Client: The target is the bacterial 50S ribosomal protein L22.

Target sequence: MMSSKVMPRSKGLNLRCKPQMINRAAHRVRGMAVSDAILRLTSQNDKASRLLLKLLNEAIANAEHNLELPSASLFVSCINVGKGVAMKRFRPVMRGMAHKYKKRTTNVEIILGTGEANG

Starting minibinder: PSEDEELLELLRRQKEAMFRDIKEENAEESGMSREERREMFRELNKWFKRFFRIFREARERRRRRAASQ

Modelled complex:
């Protein structure tokens, strides 16, 4: 029953990174304790990992602040990745001209579990 | 210890990269105001401190368990 256990979570809507890139980064950290997940994502030099770090921080802060759960007991239980709204953007392409293009976005939800989940 | 120094350097590099990502996106969206940039910097510093604390606490717990075995 949901009322007896609340899992800390965070959502990122319409993140400016392709869903495939986010999902690839997510596969690297599912199931890890948050300390291990932080290290794995920090050691990767890509935007998807940085966006996941942001969401992970928000989920950890929720757990510590709202649920009074120690971060040492948290692990990445689930990361949901879906397509967000594609947005039309303009960028200078050459000699000051602007060009319209579509920028894919990604919806992400990170859900943390509690316990000493070791890999 | 060398592991803390490695983590701090990795986190510093990620903070710089996050600023770079934000600058690129804001160039597409009319730019970020000075107040918005300051708030983002404060937020990223909070991340950095939280992540470092979490890592050190996890290492300390593992060390205590190993020592008690």

Consultant: All structures and outcomes here are computed, with each effect inferred by comparing predicted interfaces rather than measured.

Client: What happens with lysine in place of the binder's Leu10, tryptophan in place of Ile54 and histidine in place of Ala58? Ile54 rests against the target's Ser35, Ile38, Ile60 and Ser71; the others make only glancing contact.

Consultant: This variant is a far poorer predicted binder than the start, with no reliable placement on the target. Tryptophan may overfill the site of Ile54, though any of the mutations could contribute.

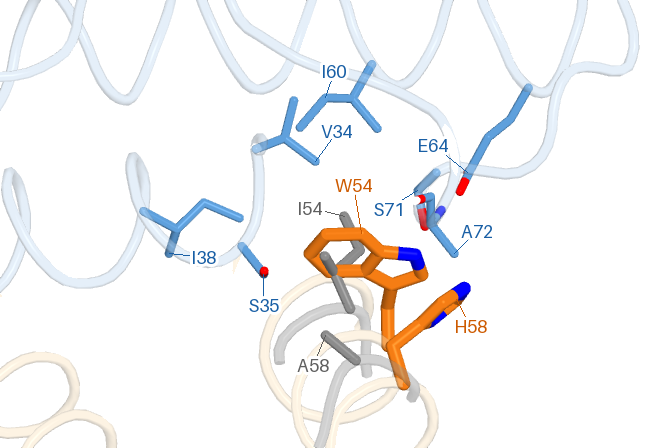
Tryptophan 54 and histidine 58 overlaid on the earlier pose near target Ser35 and Ile60, with old side chains gray, new ones orange and target residues blue. Each close-up shows one of several predicted models, with close polar atoms joined by dashes; a bond that most other predictions lack is treated as absent in the text.

Client: And arginine in place of that same Ile54, with valine in place of Leu10 and tyrosine in place of Leu11? Both leucines, on the first helix, brush the target's Thr42.

Consultant: Again we get a far poorer predicted binder, whose position is uncertain. A charged group between the target's Ile38 and Ile60 is probably costly, but it isn't tested alone.

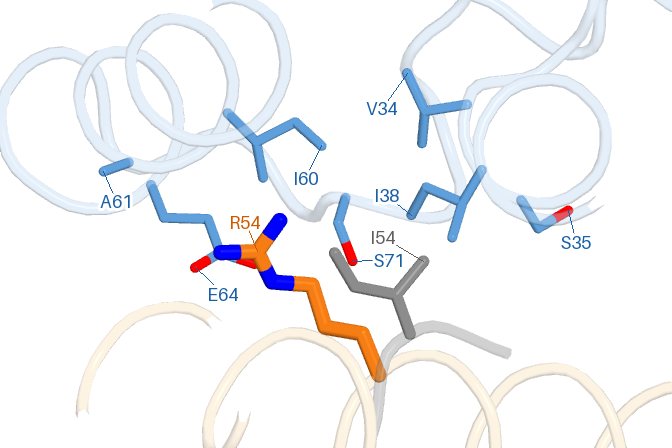
Arginine 54 overlaid on the earlier pose beside target Ile38 and Ile60.

Client: What about just tryptophan in place of Met18, which lies against the target's Arg50 and Leu53?

Consultant: That makes a poorer predicted binder. The ring meets the target's Arg50 and Lys54 but no longer Leu53, and binder Gln14 stops packing against that arginine. A rigid, bulky side chain seems to fit less well than flexible methionine.

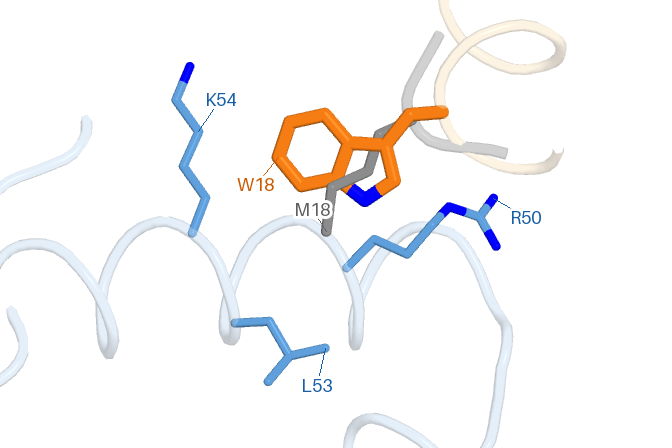
Tryptophan 18 with target Arg50, Leu53 and Lys54.

Client: Lysine in place of Arg62, which grazes the target's Asp36 from the second helix?

Consultant: Predicted binding is essentially unchanged. Lysine keeps the charge but has no lasting contact, suggesting that the arginine contributes little in this design.

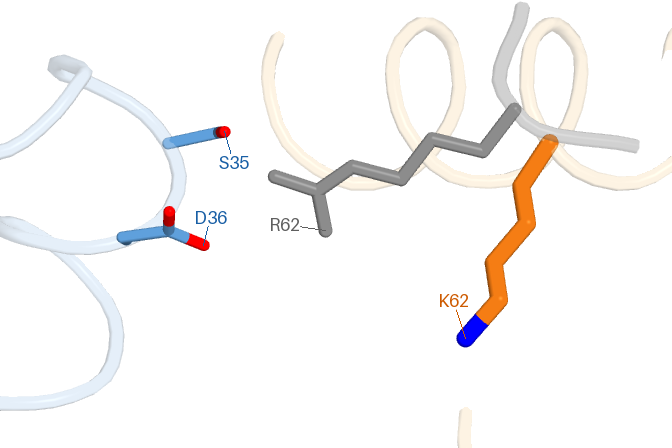
Lysine 62 near target Ser35 and Asp36.

Client: Suppose we put glutamate in place of Leu11, glycine in place of Arg50 and methionine in place of Arg53. Both binder arginines form salt bridges with the target's Glu64, and Arg50 also hydrogen-bonds to its Asn57 and leans on Ile60 and Ala61.

Consultant: The result is a far poorer predicted binder that finds no dependable pose. Removing both positive partners of Glu64 is a likely cause, and glycine may also loosen the helix.

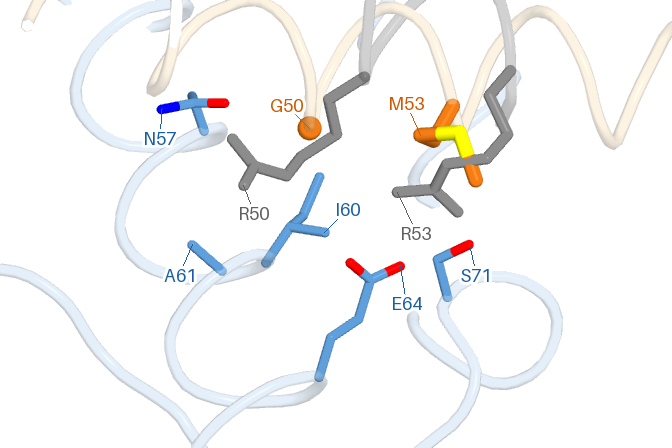
Glycine 50 and methionine 53 overlaid on the earlier pose near target Asn57 and Glu64.

Client: How about serine in place of Leu10, glutamine in place of Arg62 and glutamate in place of Arg65? Leu10 skims the target's Leu39 and Thr42, Arg62 skims Asp36, and Arg65 has no regular partner.

Consultant: Together they give a poorer predicted binder. Ser10 retains only a faint touch on the target's Thr42, and the other two make no consistent contact. Such small contact changes don't explain the drop.

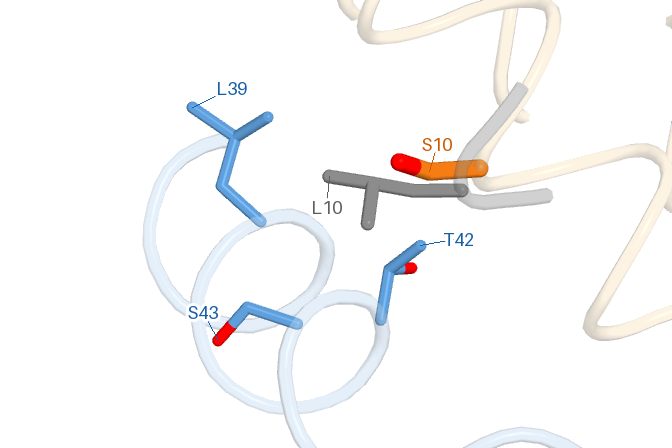
Serine 10 with target Leu39, Thr42 and Ser43.

Client: Methionine in place of Trp47? That second-helix tryptophan sits against the target's Lys54 and Asn57.

Consultant: This is a far better predicted binder, and it becomes the best design so far. Methionine keeps both partners, while binder Leu10 now settles onto the target's Thr42. A slimmer, more adaptable side chain probably lets the helices seat more comfortably.

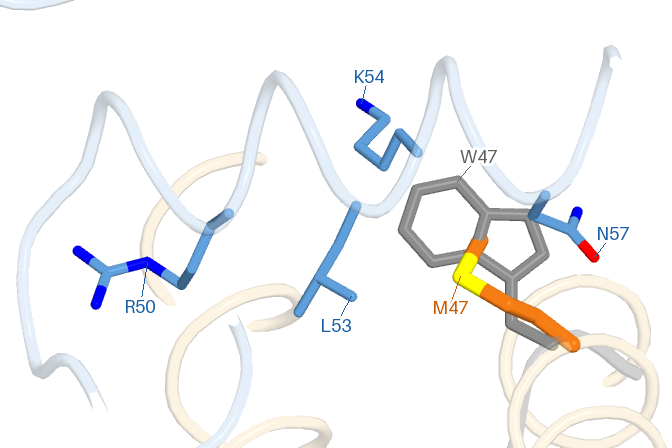
Methionine 47 with target Lys54 and Asn57.

Client: Building on Met47, what about glutamate in place of Ile22, glutamine in place of Glu25 and leucine in place of Glu57? Glu25 lies against the target's Arg16 and pairs with Lys47; Ile22 and Glu57 just reach its Lys54 and Ser71, respectively.

Consultant: The variant is a poorer predicted binder than the best design so far. Glu22 gains a salt bridge to the target's Lys54, but Gln25 loses the one to Lys47, and Leu57 has no stable contact. Exposed charge pairs compete with water, so the new one may be worth little.

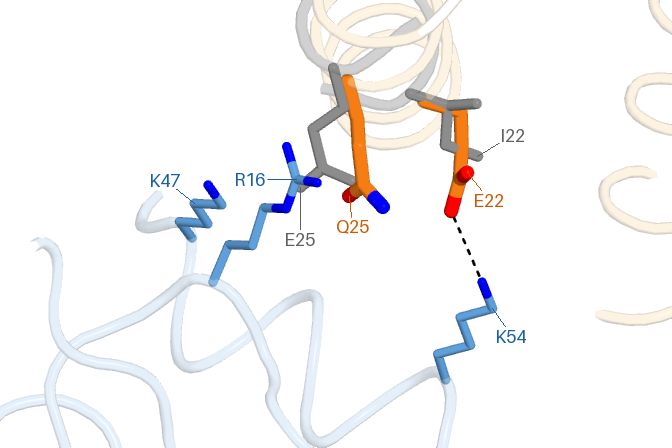
Glutamine 25 and glutamate 22 with target Arg16, Lys47 and Lys54.

Client: Consider alanine in place of Gln14, leucine in place of Met18 and tryptophan in place of Phe55. Gln14 hydrogen-bonds to the target's backbone at Leu41, Thr42 and Gln44. Met18 contacts its Arg50, Leu53 and Lys54, and Phe55 its Leu39.

Consultant: A better predicted binder emerges, and all three mutations carry forward. Ala14 and Trp55 touch only lightly, while Leu18 keeps the target's Arg50 and Lys54. Binder Leu11 replaces Leu10 against Thr42, and Arg62 forms a salt bridge with target Asp36. Improved seating may outweigh the lost hydrogen bonds, but no single mutation can be credited.

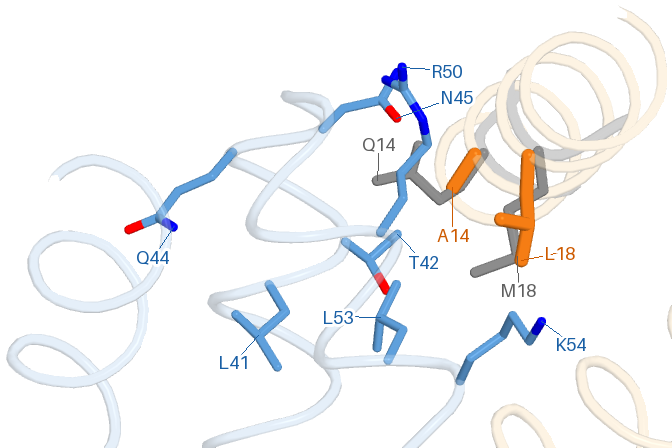
Alanine 14 and leucine 18 with target Thr42, Arg50 and Lys54.

Client: From there, phenylalanine in place of Leu18, methionine in place of Phe48 and alanine in place of Phe51? Phe48 has no settled contact, while Phe51 covers the target's Ile38, Leu53 and Asn57.

Consultant: That is a far poorer predicted binder. Phe18 keeps the leucine's partners and Met48 grazes the target's Leu53, but Ala51 reaches only Ile38. Leaving this largely hydrophobic patch underfilled is a plausible cause.

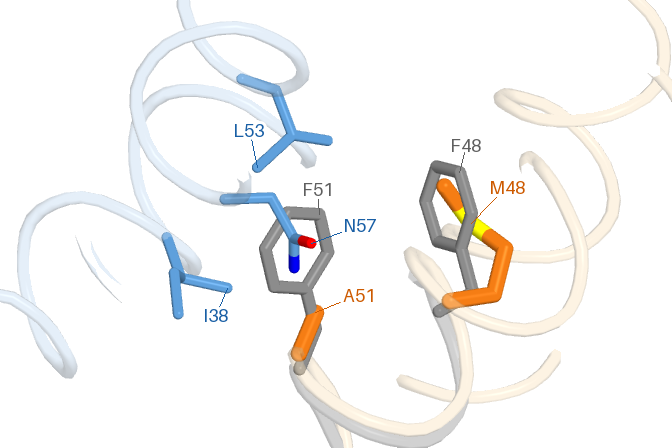
Alanine 51 and methionine 48 with target Ile38, Leu53 and Asn57.

Client: What if it's tyrosine in place of Phe51, phenylalanine in place of Leu11 and tryptophan in place of Met47? Leu11 sits on the target's Thr42, and Met47 on its Leu53, Lys54 and Asn57.

Consultant: Here too the variant is a far poorer predicted binder. Tyr51 adds a hydrogen bond to the target's Leu53 backbone and Phe11 extends to Ile38, while Trp47 loses Leu53. The earlier single mutation makes tryptophan the leading suspect, though burying tyrosine's hydroxyl could also cost something.

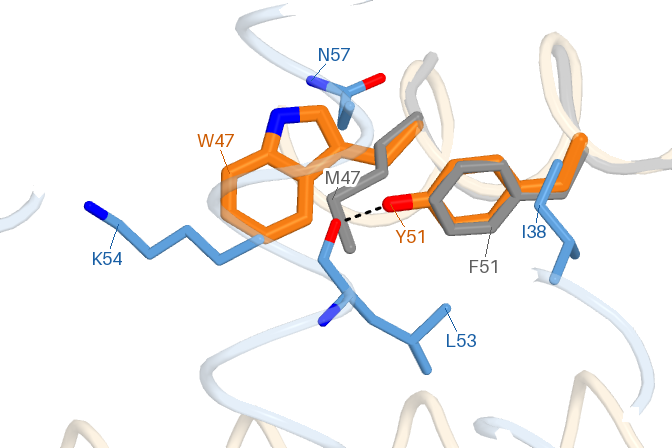
Tyrosine 51 and tryptophan 47 with target Ile38, Leu53, Lys54 and Asn57.

Client: Leucine in place of Asp21, histidine in place of Glu25 and glutamine in place of Glu57? Asp21 pairs with the target's Arg50 and Glu25 with its Lys47, while Glu57 is peripheral.

Consultant: These yield a far poorer predicted binder with no trustworthy pose. The target's Arg16, Lys47 and Arg50 make a positive patch, which probably needs acidic partners.

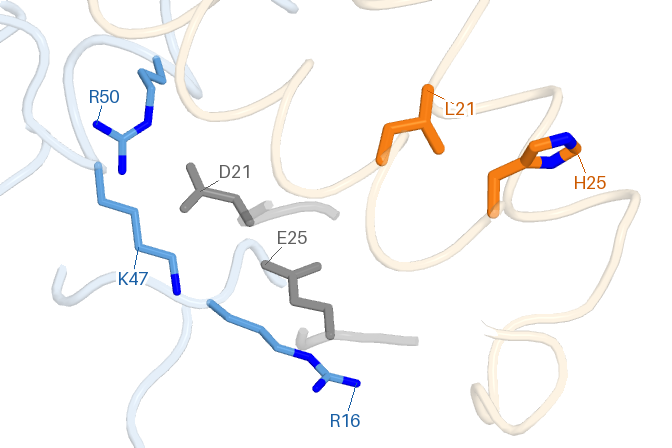
Histidine 25 and leucine 21 overlaid on the earlier pose near target Arg16, Lys47 and Arg50.

Client: How do valine in place of Leu7, arginine in place of Leu8 and glycine in place of Ala17 fare? Leu7 brushes the target's Leu39, Leu8 has no regular contact, and Ala17 rests on its Arg50.

Consultant: They make a better predicted binder, now the best design so far. Val7 and Gly17 touch lightly, and Arg8 has no steady partner. Binder Ala14 now packs on target Thr42, and Phe48 on target Leu53, although Glu25 loses its salt bridge to Lys47. Glycine might permit a closer approach, but its role isn't isolated.

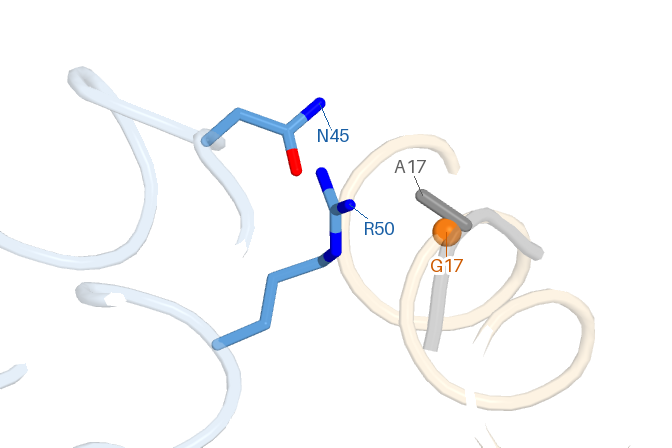
Glycine 17 with target Asn45 and Arg50.

Client: On that design, alanine in place of Leu11, valine in place of Ala58 and alanine in place of Arg65? Leu11 contacts the target's Thr42; Ala58 and Arg65 just reach its Ser35 and Asn118, respectively.

Consultant: The combination is a poorer predicted binder. Val58 meets the target's Ser35 and Ala72, while both new alanines touch little or nothing. Binder Ile54 loses target Ile38 and Phe48 loses Leu53, so valine may be nudging the second helix away.

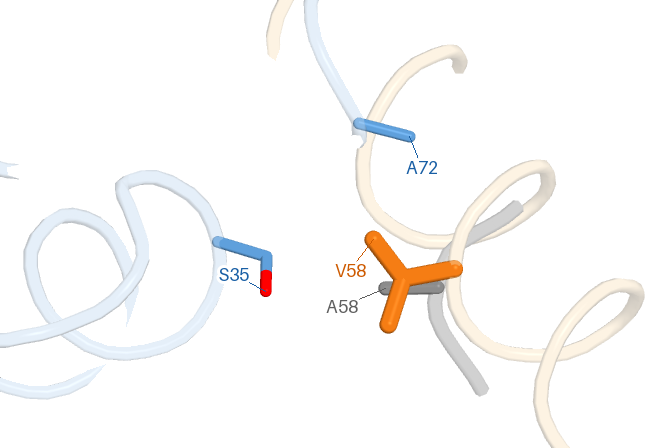
Valine 58 with target Ser35 and Ala72.

Client: And glutamate in place of Leu11, valine in place of Ala14 and proline in place of Glu29? The first two lie on the target's Thr42, and Glu29 pairs with its Arg16.

Consultant: This one is also a poorer predicted binder. Val14 adds contact with the target's Leu53, but Glu11 and Pro29 disengage. Binder Glu28 also loses target Arg16, and binder Arg20 comes near the target's like-charged Arg50. The worsened charge match probably contributes.

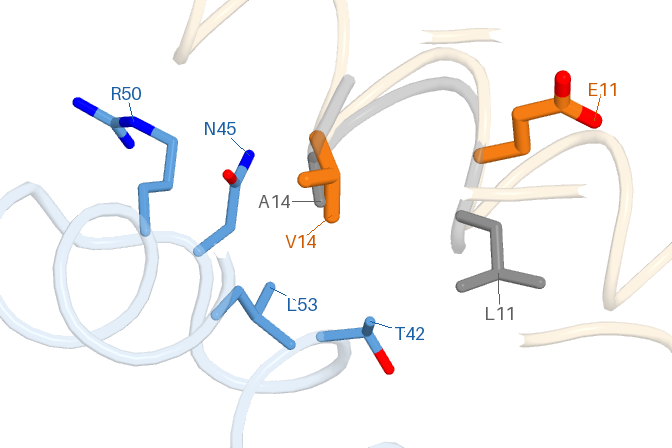
Valine 14 and glutamate 11 with target Thr42, Arg50 and Leu53.

Client: Isoleucine in place of Leu11, threonine in place of Met47 and proline in place of Ile54? The old residues sit on the target's Thr42, its Lys54 and Asn57, and its Ile38 and Ile60 patch, respectively.

Consultant: We get a far poorer predicted binder, without a credible placement. Proline lacks the backbone hydrogen a helix needs and probably distorts this central contact, though the other mutations may share the blame.

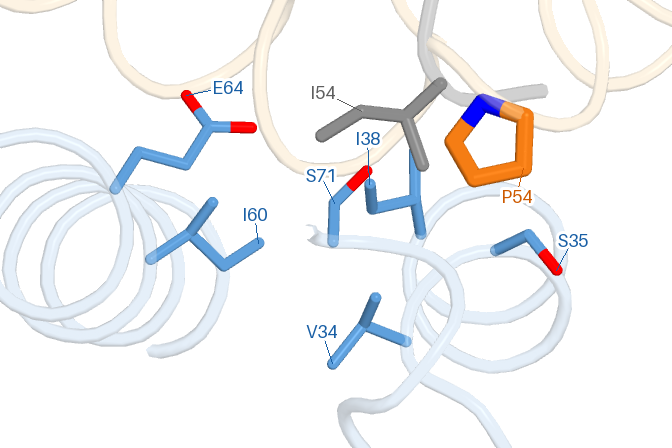
Proline 54 overlaid on the earlier pose near target Ile38 and Ile60.

Client: What about tyrosine in place of Leu10, glycine in place of Leu11 and isoleucine in place of Phe51? Leu10 skims the target near Thr42, Leu11 rests on that threonine, and Phe51 spans its Ile38, Leu53 and Asn57.

Consultant: It is about as good a predicted binder and isn't carried forward. Tyr10 lies on the target's Thr42 and Ser43, perhaps compensating for Gly11. Ile51 gives up Asn57 but keeps Ile38 and Leu53, suggesting that hydrophobic coverage matters more than an aromatic ring.

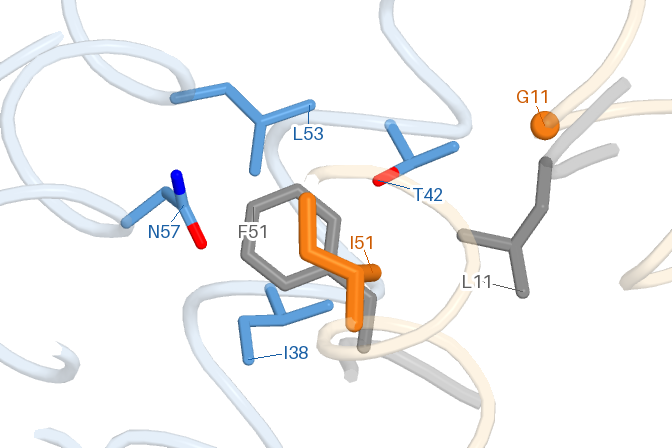
Isoleucine 51 and glycine 11 with target Ile38, Thr42, Leu53 and Asn57.

Client: Which design comes out best overall?

Consultant: The one carrying Val7, Arg8, Ala14, Gly17, Leu18, Met47 and Trp55. It is a far better predicted binder than the start, with a confidently modelled interface.

Final sequence: PSEDEEVRELLRRAKEGLFRDIKEENAEESGMSREERREMFRELNKMFKRFFRIWREARERRRRRAASQ

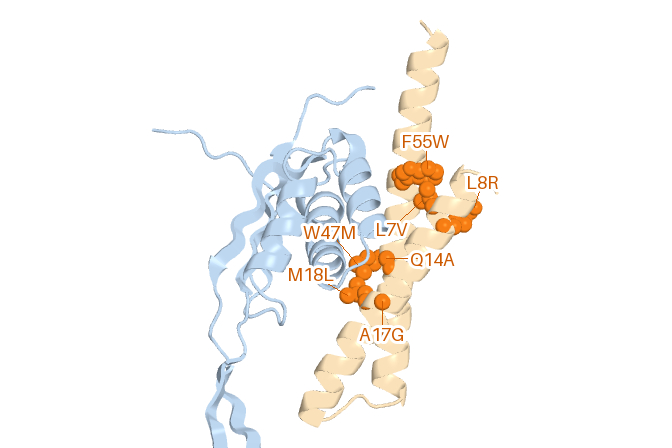
The final complex, with the target pale blue, the binder pale orange and the changed side chains as orange spheres.

Client: So what does this target want from a binder?

Consultant: The predictions favor a hydrophobic center: binder Phe51, or possibly isoleucine, over the target's Ile38 and Leu53, and binder Ile54 against its Ile38 and Ile60. The clearest single lesson is flexible methionine rather than tryptophan at binder position 47, beside target Lys54 and Asn57. The first helix does well with small residues at 14 and 17, leucine at 18, and some side chain covering target Thr42.

Around that center, they favor complementary charges: binder Asp21 for the target's Arg50, Glu25, Glu28 and Glu29 toward its Arg16, and binder Arg50 and Arg53 for its Glu64.

They argue against stripping those charge clusters, against tryptophan at binder position 18, against alanine at 51, and against bulky, charged or helix-breaking residues at 54. Apart from the tryptophans at 18 and 47, these warnings come from combined mutations, so each is tentative.